A phenylalanine on one of the target's helices is the most distinctive residue of this binding site, which also takes in a neighbouring strand and its flanking loops. The target is methionyl-tRNA formyltransferase from Eubacteriales, possibly a single domain of it, and the binder is a 63-residue miniprotein. All structures and binding effects here are model predictions, and experiments could show otherwise.

Target sequence: MDFQKNEVTALRIVFMGTPEFAVPSLEMLVREGYEVVTVVTQPDKPKGRGKKTAMPPVKEFAIKNNIEVLQPSKVKTPEFVNAIRDLKPDLLVTAAYGKILPQDVLDIPPYGA

Starting binder: SPFPFEVRFGDDVTVKVYPYNEDLEAIEEVVIKILKRAFRANGQDADEEIEEMAEEVVKLRRQ

This is the structural model for those sequences.
Amino acid sequence: MDFQKNEVTALRIVFMGTPEFAVPSLEMLVREGYEVVTVVTQPDKPKGRGKKTAMPPVKEFAIKNNIEVLQPSKVKTPEFVNAIRDLKPDLLVTAAYGKILPQDVLDIPPYGA
Amino acid sequence: SPFPFEVRFGDDVTVKVYPYNEDLEAIEEVVIKILKRAFRANGQDADEEIEEMAEEVVKLRRQ
């Protein structure tokens, strides 16, 4: 094992998305070797009346690619903000995620807290 | 603090990018790729326009 940290994959990316629309962007990141440290999706939701819950397409992709998934029911909480901060992201991407992020997440300093 | 990149594809579909790193060239590169895939997922090919927009936004943020 030698150095592998300086090519395409220098950035730590947190990807937040839920529907099929968001999958091509996430797939490109993974295929091109970017470090997607965690995927955040909306919770699984009922599919039709009286049917089972279905996982979001983004979650399905993340599981197939061994990417950690977070599915908070609330994002305007210290718990969520701390979880994102602890991931030490260089970049946060949302693609049709479905919730407005709290300012405390947007204000996370780049050097880690 | 710099603005996020934001592009809307309709009422409910947006792509937003929030950088936490000052290496704006590395961030610009990945943002361009993300947006190209998002536009193509929406049935559009806007490669050149996306590159121009992303570079302009990064330059404004460095002020």
């Amino acid at each position: 094992m030698d150095f592998q940290k300086n090519e395409v994959t220098a950035l730590r990316i947190v990807f937040m998305g839920t529907p099929e629309f968001a999958v091509p962007s996430l797939e490109m990141l993974v295929r091109e070797g970017y470090e997607v440290v965690t995927v955040v999706t909306q919770p699984d939701k009922p599919k039709g009346r009286g049917k089972k819950t279905a996982m979001p397409p983004v979650k399905e992709f993340a599981i197939k690619n061994n990417i950690e998934v977070l599915q908070p029911s609330k994002v305007k909480t210290p718990e969520f903000v701390n979880a994102i901060r602890d991931l030490k992201p260089d970049l946060l991407v949302t693609a049709a995620y479905g919730k407005i992020l709290p300012q405390d997440v947007l204000d996370i300093p780049p050097y880690g807290a | 603090s710099p603005f996020p990149f934001e592009v809307r594809f309709g009422d409910d579909v947006t792509v937003k990018v929030y950088p936490y790193n000052e290496d704006l060239e590395a961030i610009e590169e990945v943002v361009i790729k993300i947006l190209k895939r998002a536009f193509r997922a929406n049935g559009q090919d806007a490669d050149e326009e996306i590159e121009e927009m992303a570079e302009e936004v990064v330059k404004l943020r460095r002020q």

The binder's second strand pairs with the target strand around L92 and T94, while its helix lies against target residues from F21 to Y34. Every substitution is in the binder, and each variant is compared with the parent sequence, the best design up to that point.

## Variant 1: V13I + Y20W + I34P

Binder V13 touches target F21, Y20 rests against target residues 89–92 and I108, and I34 contacts target S25, L29 and V93. Predicted binding is much weaker, and no reliable complex emerges. Proline probably disrupts the binder helix, although the other substitutions may contribute.

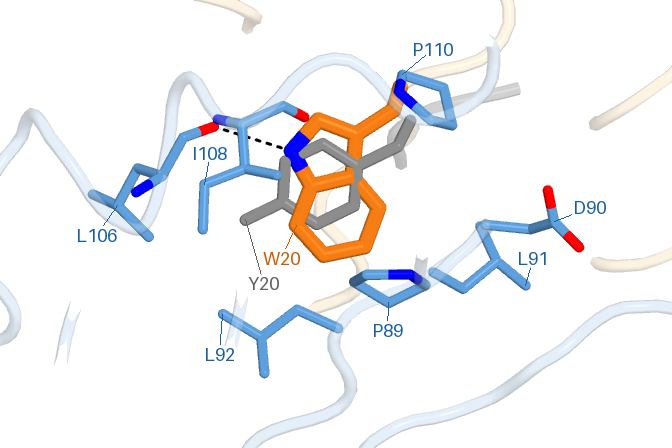
Y20W near target P89, D90, L92 and I108, with the old side chain gray, the new one orange and target residues blue. In every panel, a dashed line is a polar contact in that particular model; a bond that most other predictions lack is treated as absent in the text.

## Variant 2: V17I + Y20F

Strand residue V17 contacts target L91 and V93, and Y20 hydrogen-bonds to the backbone of target V105. The pair is expected to enhance affinity and becomes the parent sequence. I17 keeps V93, while F20 gives up the V105 bond but retains P89, L92 and the backbone bond to D90. The hydroxyl appears dispensable in this largely nonpolar patch, though neither substitution is tested alone.

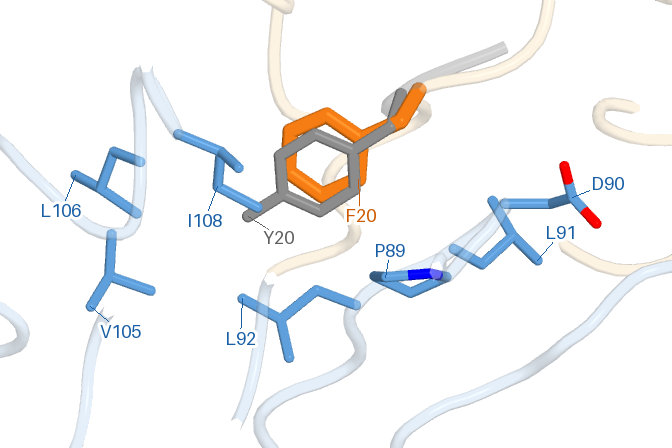
Y20F beside target P89, D90, L92 and V105.

## Variant 3: F20Y + A38I

F20 lies against target P89, D90 and L92, while helix residue A38 only grazes target F21 and S25. This variant is expected to be a weaker binder. Y20 recovers the V105 bond and I38 presses on F21 and S25, but binder A41 loses F21. The bulkier isoleucine may displace the helix, or the hydroxyl may cost more to bury than it returns.

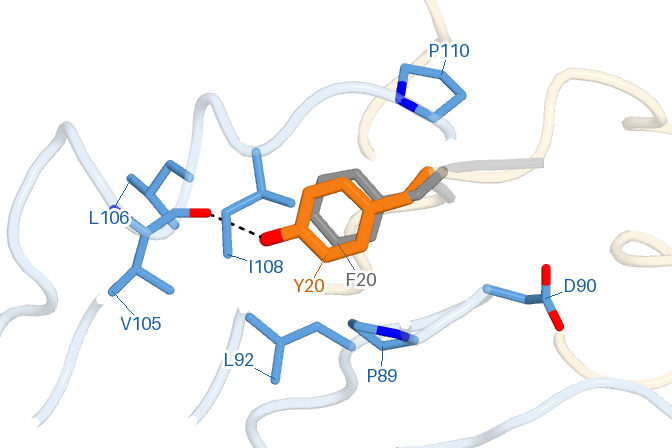
F20Y with target P89, L92, V105 and I108.

## Variant 4: V15S

V15, on the pairing strand, sits against target F21 and A95. Its replacement is expected to hurt greatly. Serine hydrogen-bonds to the backbone of target T94 but loses both nonpolar contacts. This single substitution suggests that covering the phenylalanine is worth more than an added polar bond.

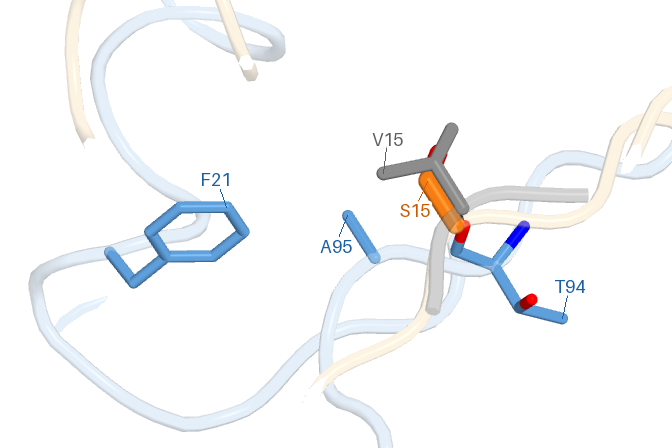
V15S among target F21, T94 and A95.

## Variant 5: K33P

Helix residue K33 forms a salt bridge with target E32, hydrogen-bonds to Y34 and leans on M28. By the model, the variant is far less likely to bind, and it finds no dependable position on the target. Proline removes the charge and the backbone amide hydrogen, probably damaging both the contacts and the helix.

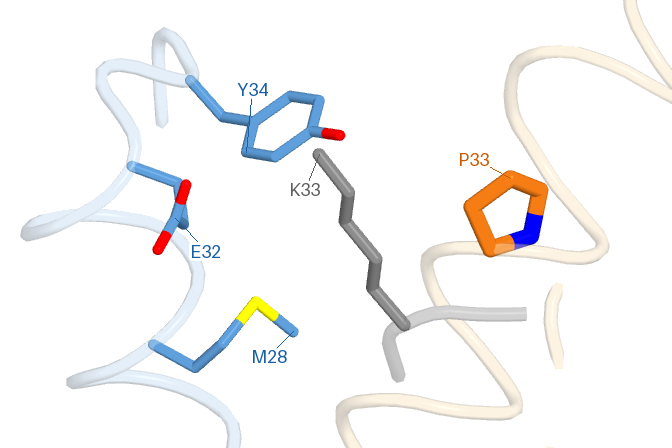
K33P opposite target M28, E32 and Y34.

## Variant 6: I27P

Early in the binder helix, I27 touches target L11 and L91. Predicted binding becomes much weaker. P27 keeps L11 but not L91, and binder K33 no longer rests on target Y34, which suggests a distortion carried along the helix.

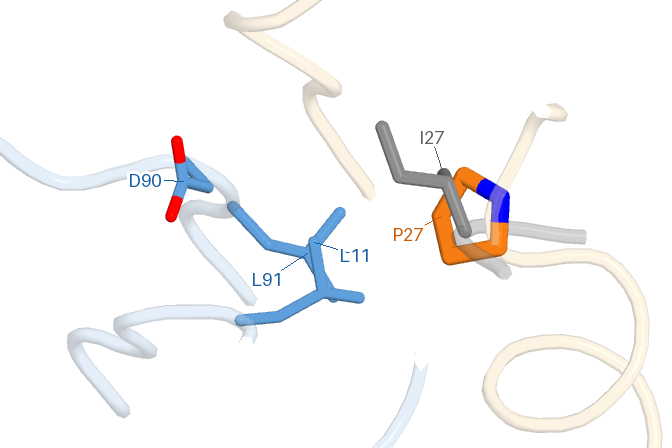
I27P near target L11 and L91.

## Variant 7: V15Q + I17N + V30F

On the strand, V15 contacts target F21 and A95, and I17 contacts V93. On the helix, V30 meets target Y34 and L91. Together the substitutions are expected to reduce affinity sharply, and the complex cannot be modelled with confidence. Polar amides on a hydrophobic face and crowding by phenylalanine are both plausible causes.

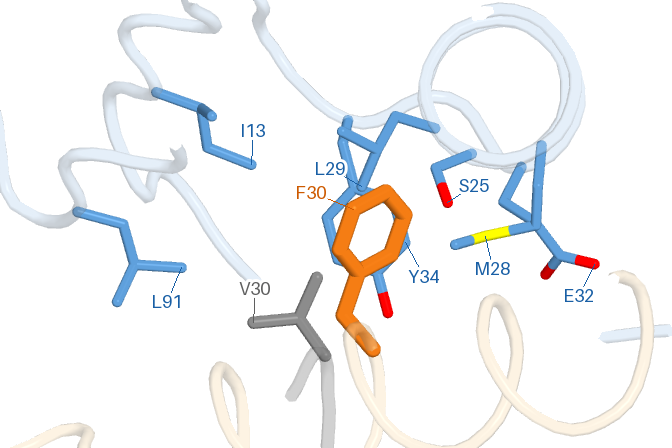
V30F near target L29, Y34 and L91, with the variant laid onto the earlier design's pose.

## Variant 8: I17A + F20S + A41L

I17 covers target V93, F20 covers P89 and L92, and helix residue A41 sits close to target F21 and P24. The result is expected to be a far weaker binder, with no settled placement. Shrinking positions 17 and 20 probably strips away nonpolar surface, while leucine may not fit at 41.

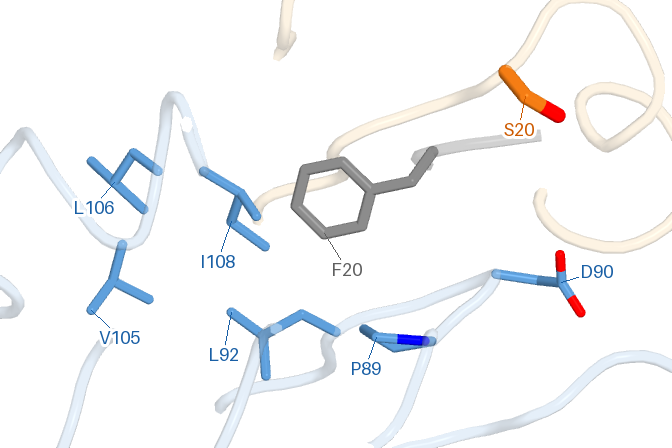
F20S near target P89, D90 and L92, with the variant laid onto the earlier design's pose.

## Variant 9: Y18E + R37F

Strand residue Y18 pairs with the backbone of target L92 and touches L92 and L106. Helix residue R37 lies across target P24, S25 and M28. Predicted binding is much weaker, and the docking is uncertain. Glutamate is a poor match for leucines, and a rigid ring may not follow arginine's path, but the effects cannot be separated.

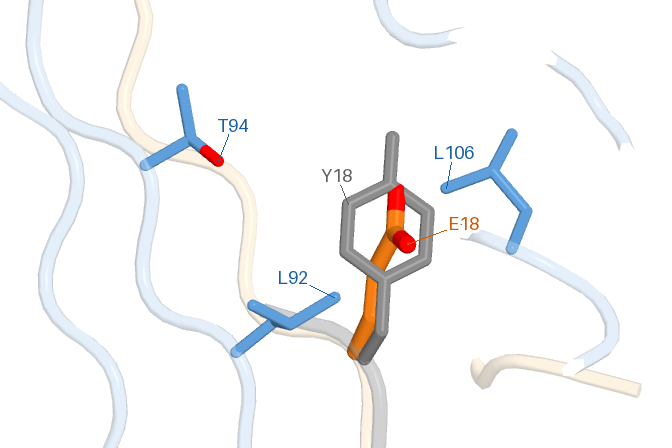
Y18E beside target L92, T94 and L106.

## Variant 10: I17L + Y18M + F20K

These binder positions meet the target at V93 (I17), at L92 and L106 (Y18), and at P89, D90 and L92 (F20). The combination is expected to hurt severely, and it yields no trustworthy complex. Losing β-branching at 17 may weaken the strand, and lysine puts a charge where a ring covered nonpolar surface.

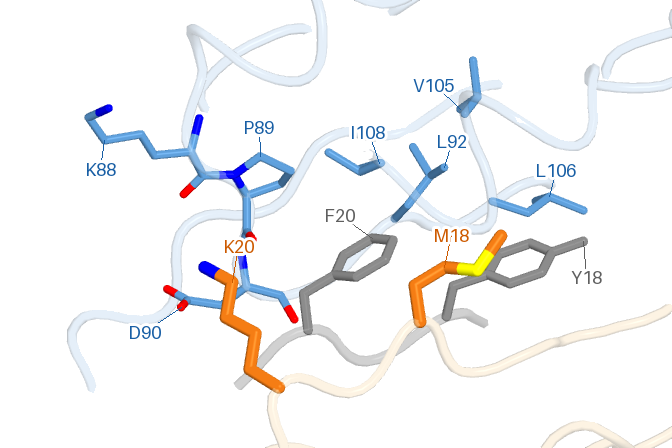
F20K and Y18M near target P89, L92 and L106, with the variant laid onto the earlier design's pose.

## Variant 11: S1A

The binder's N-terminal serine has no lasting contact with the target. Predicted binding is essentially unchanged, so the parent sequence stays. Alanine makes no stable contact either, consistent with a peripheral position.

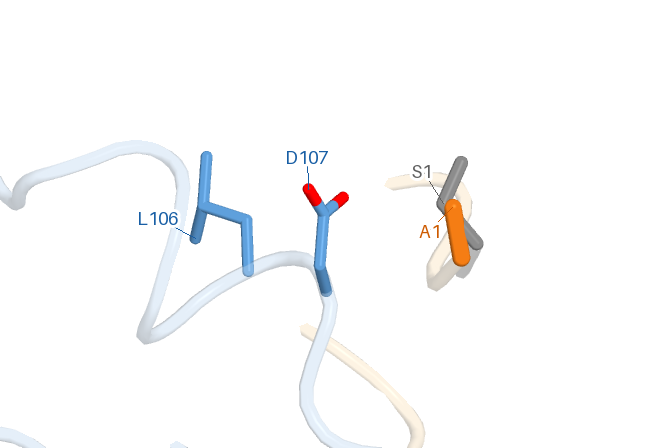
S1A near target L106 and D107.

## Variant 12: I17M + F20W

I17 rests on target V93, and F20 pairs with the backbone of target D90 while touching P89 and L92. The model rates this variant less likely to bind. M17 trades V93 for L91. W20 reaches I108 and P110 and hydrogen-bonds to P89 and D90, but loses L92 and the backbone pairing. The larger ring may pull this end of the strand out of position.

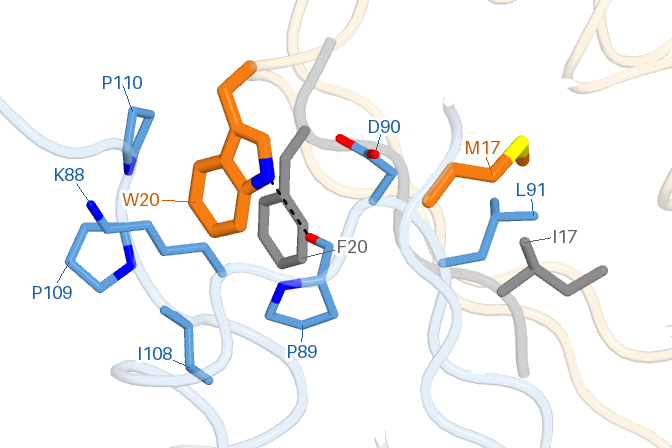
F20W and I17M near target P89, L91, I108 and P110, with the old binder laid onto the new pose.

## Variant 13: Y18V + N21T + K33R

Y18 contacts target L92 and L106, binder loop residue N21 hydrogen-bonds to target D90, and K33 engages target M28, E32 and Y34. Predicted binding is stronger, and all three substitutions enter the parent sequence. V18 keeps both leucines, R33 keeps the salt bridge and the Y34 hydrogen bond, and T21 only brushes D90 and P110. Binder P4 now reaches target L106. Valine may favor the strand conformation and make room for P4, but no substitution can be credited individually.

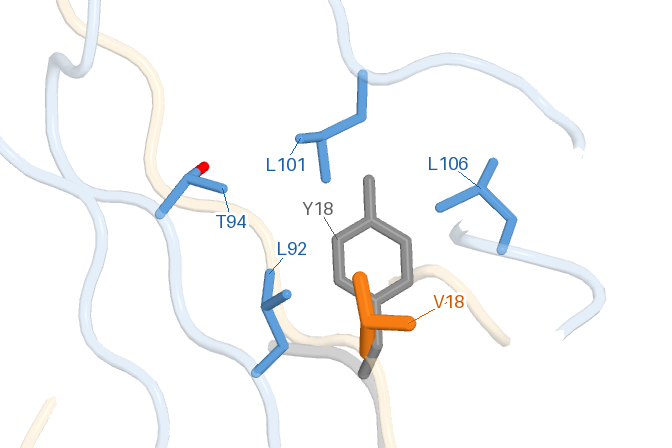
Y18V among target L92, T94, L101 and L106.

## Variant 14: V13R

V13, near the start of the pairing strand, touches target F21. This substitution is expected to enhance affinity greatly and is carried forward. R13 also lies against F21, and the binder helix adjusts so that A26 and V30 meet target L11 while I27 moves from L11 to L91. A cation–π interaction with the ring could explain the gain, although the contacts alone do not establish it.

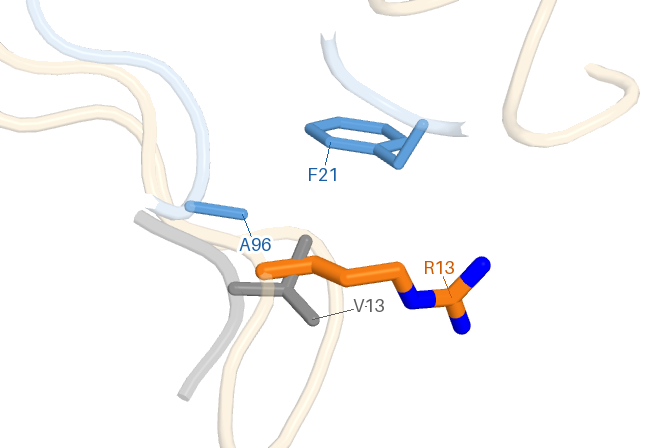
V13R next to target F21 and A96.

## Variant 15: S1T + R13M

S1 is only in glancing contact with target Q103, whereas R13 rests on target F21. The variant is expected to be a much weaker binder. T1 has no stable partner and M13 still touches F21, but binder I27 loses L91 and V30 loses L11. Since position 1 tolerated alanine, the loss of arginine is the likelier cause, suggesting that chain length alone is insufficient.

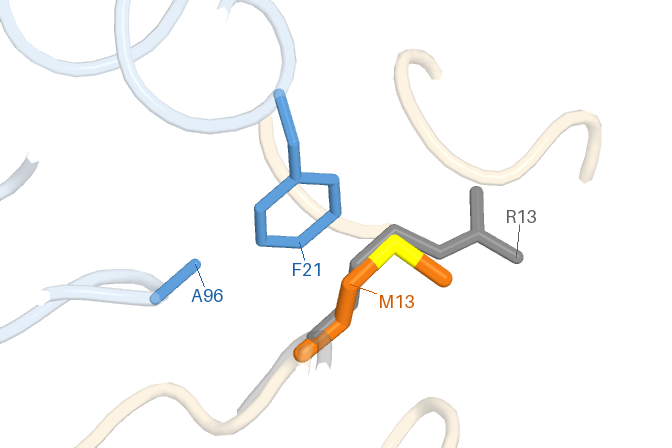
R13M next to target F21 and A96.

## Variant 16: E29K

Helix residue E29 makes only marginal contact with target Y34. Reversing its charge leaves expected affinity about the same, and the parent sequence is retained. K29 forms a salt bridge with target E7, which is probably too exposed to add much.

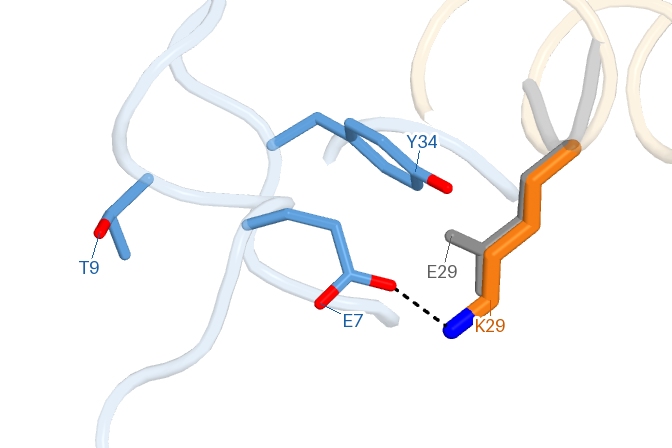
E29K with target E7, T9 and Y34.

## Variant 17: F20V + E29I

F20 now contacts target residues 89–92 and I108, while E29 skims target Y34. The pair is expected to hurt. V20 keeps the D90 backbone bond and most neighbours but loses L91, and I29 remains peripheral. Binder P4 also loses target L106. Because position 29 accepted lysine, the smaller side chain at 20 is the more probable cause.

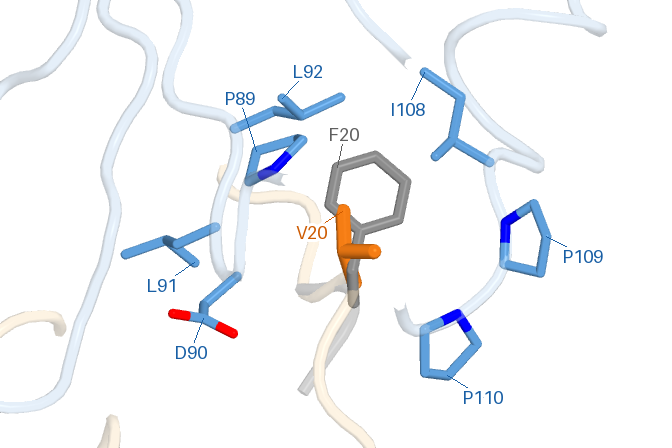
F20V among target P89, L91, L92 and I108.

## Variant 18: I17L + R33Y + A38G

I17 contacts target V93, R33 bridges to target E32 and touches M28 and Y34, and A38 lies just within reach of target F21 and S25. Predicted binding is far weaker. L17 hardly meets the target strand, Y33 keeps its neighbours without the salt bridge, and G38 has no steady contact. Binder I34 and R37 lose S25, possibly because glycine loosens the helix.

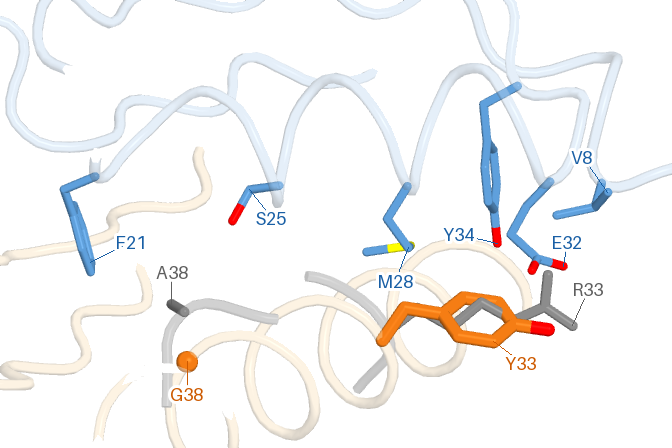
R33Y and A38G opposite target F21, S25, M28, E32 and Y34.

## Variant 19: F9H + R37H

F9, on the binder's first strand, contacts target F21, and R37 spans target P24, S25 and M28. These substitutions are expected to reduce affinity substantially. H9 loses F21, H37 loses S25, and binder A26 and V30 leave target L11. Histidine is probably too polar at 9, too short at 37, or both.

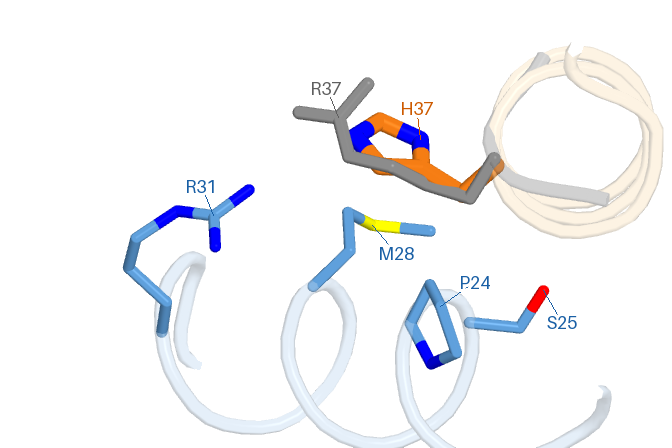
R37H opposite target P24, S25 and M28.

## The final design

The best design is variant 14, which carries V13R + V17I + Y18V + Y20F + N21T + K33R. Its modelled interface is confident, and its predicted binding is much stronger than that of the starting binder.

Final binder: SPFPFEVRFGDDRTVKIVPFTEDLEAIEEVVIRILKRAFRANGQDADEEIEEMAEEVVKLRRQ

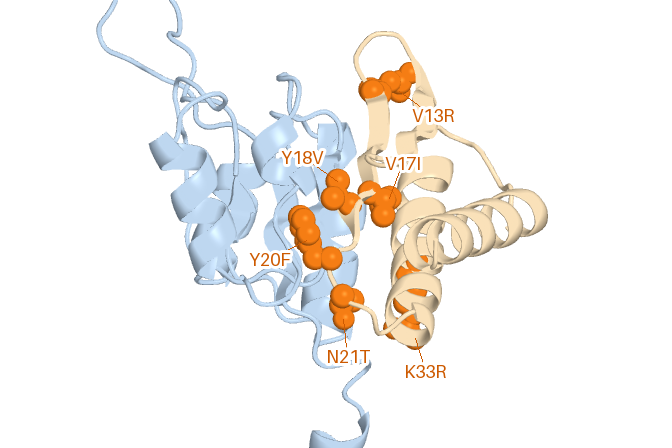
The final complex, with the target pale blue, the binder pale orange and side chains that differ from the start as orange spheres.

## What the predictions favor

The predictions favor a binder that surrounds target F21, using phenylalanine at binder position 9, arginine at 13, valine at 15 and small alanines at 38 and 41. R13 and V15 have the clearest support, since single substitutions test both positions.

Backbone pairing with target A96, T94, L92 and D90 anchors the strand. The favored side chains there are β-branched and nonpolar at binder 17 and 18, facing target V93 and L92/L106 respectively, with phenylalanine at 20 against P89, L92 and I108. On the helix, the best design keeps aliphatic residues at 27, 30 and 34, a positive charge at 33 for target E32, and a long arginine at 37.

Proline in the helix and polar replacements at 15, 17, 18 or 20 are best avoided, although much of that evidence comes from combined substitutions. An extra hydrogen bond or peripheral salt bridge does not by itself improve predicted binding.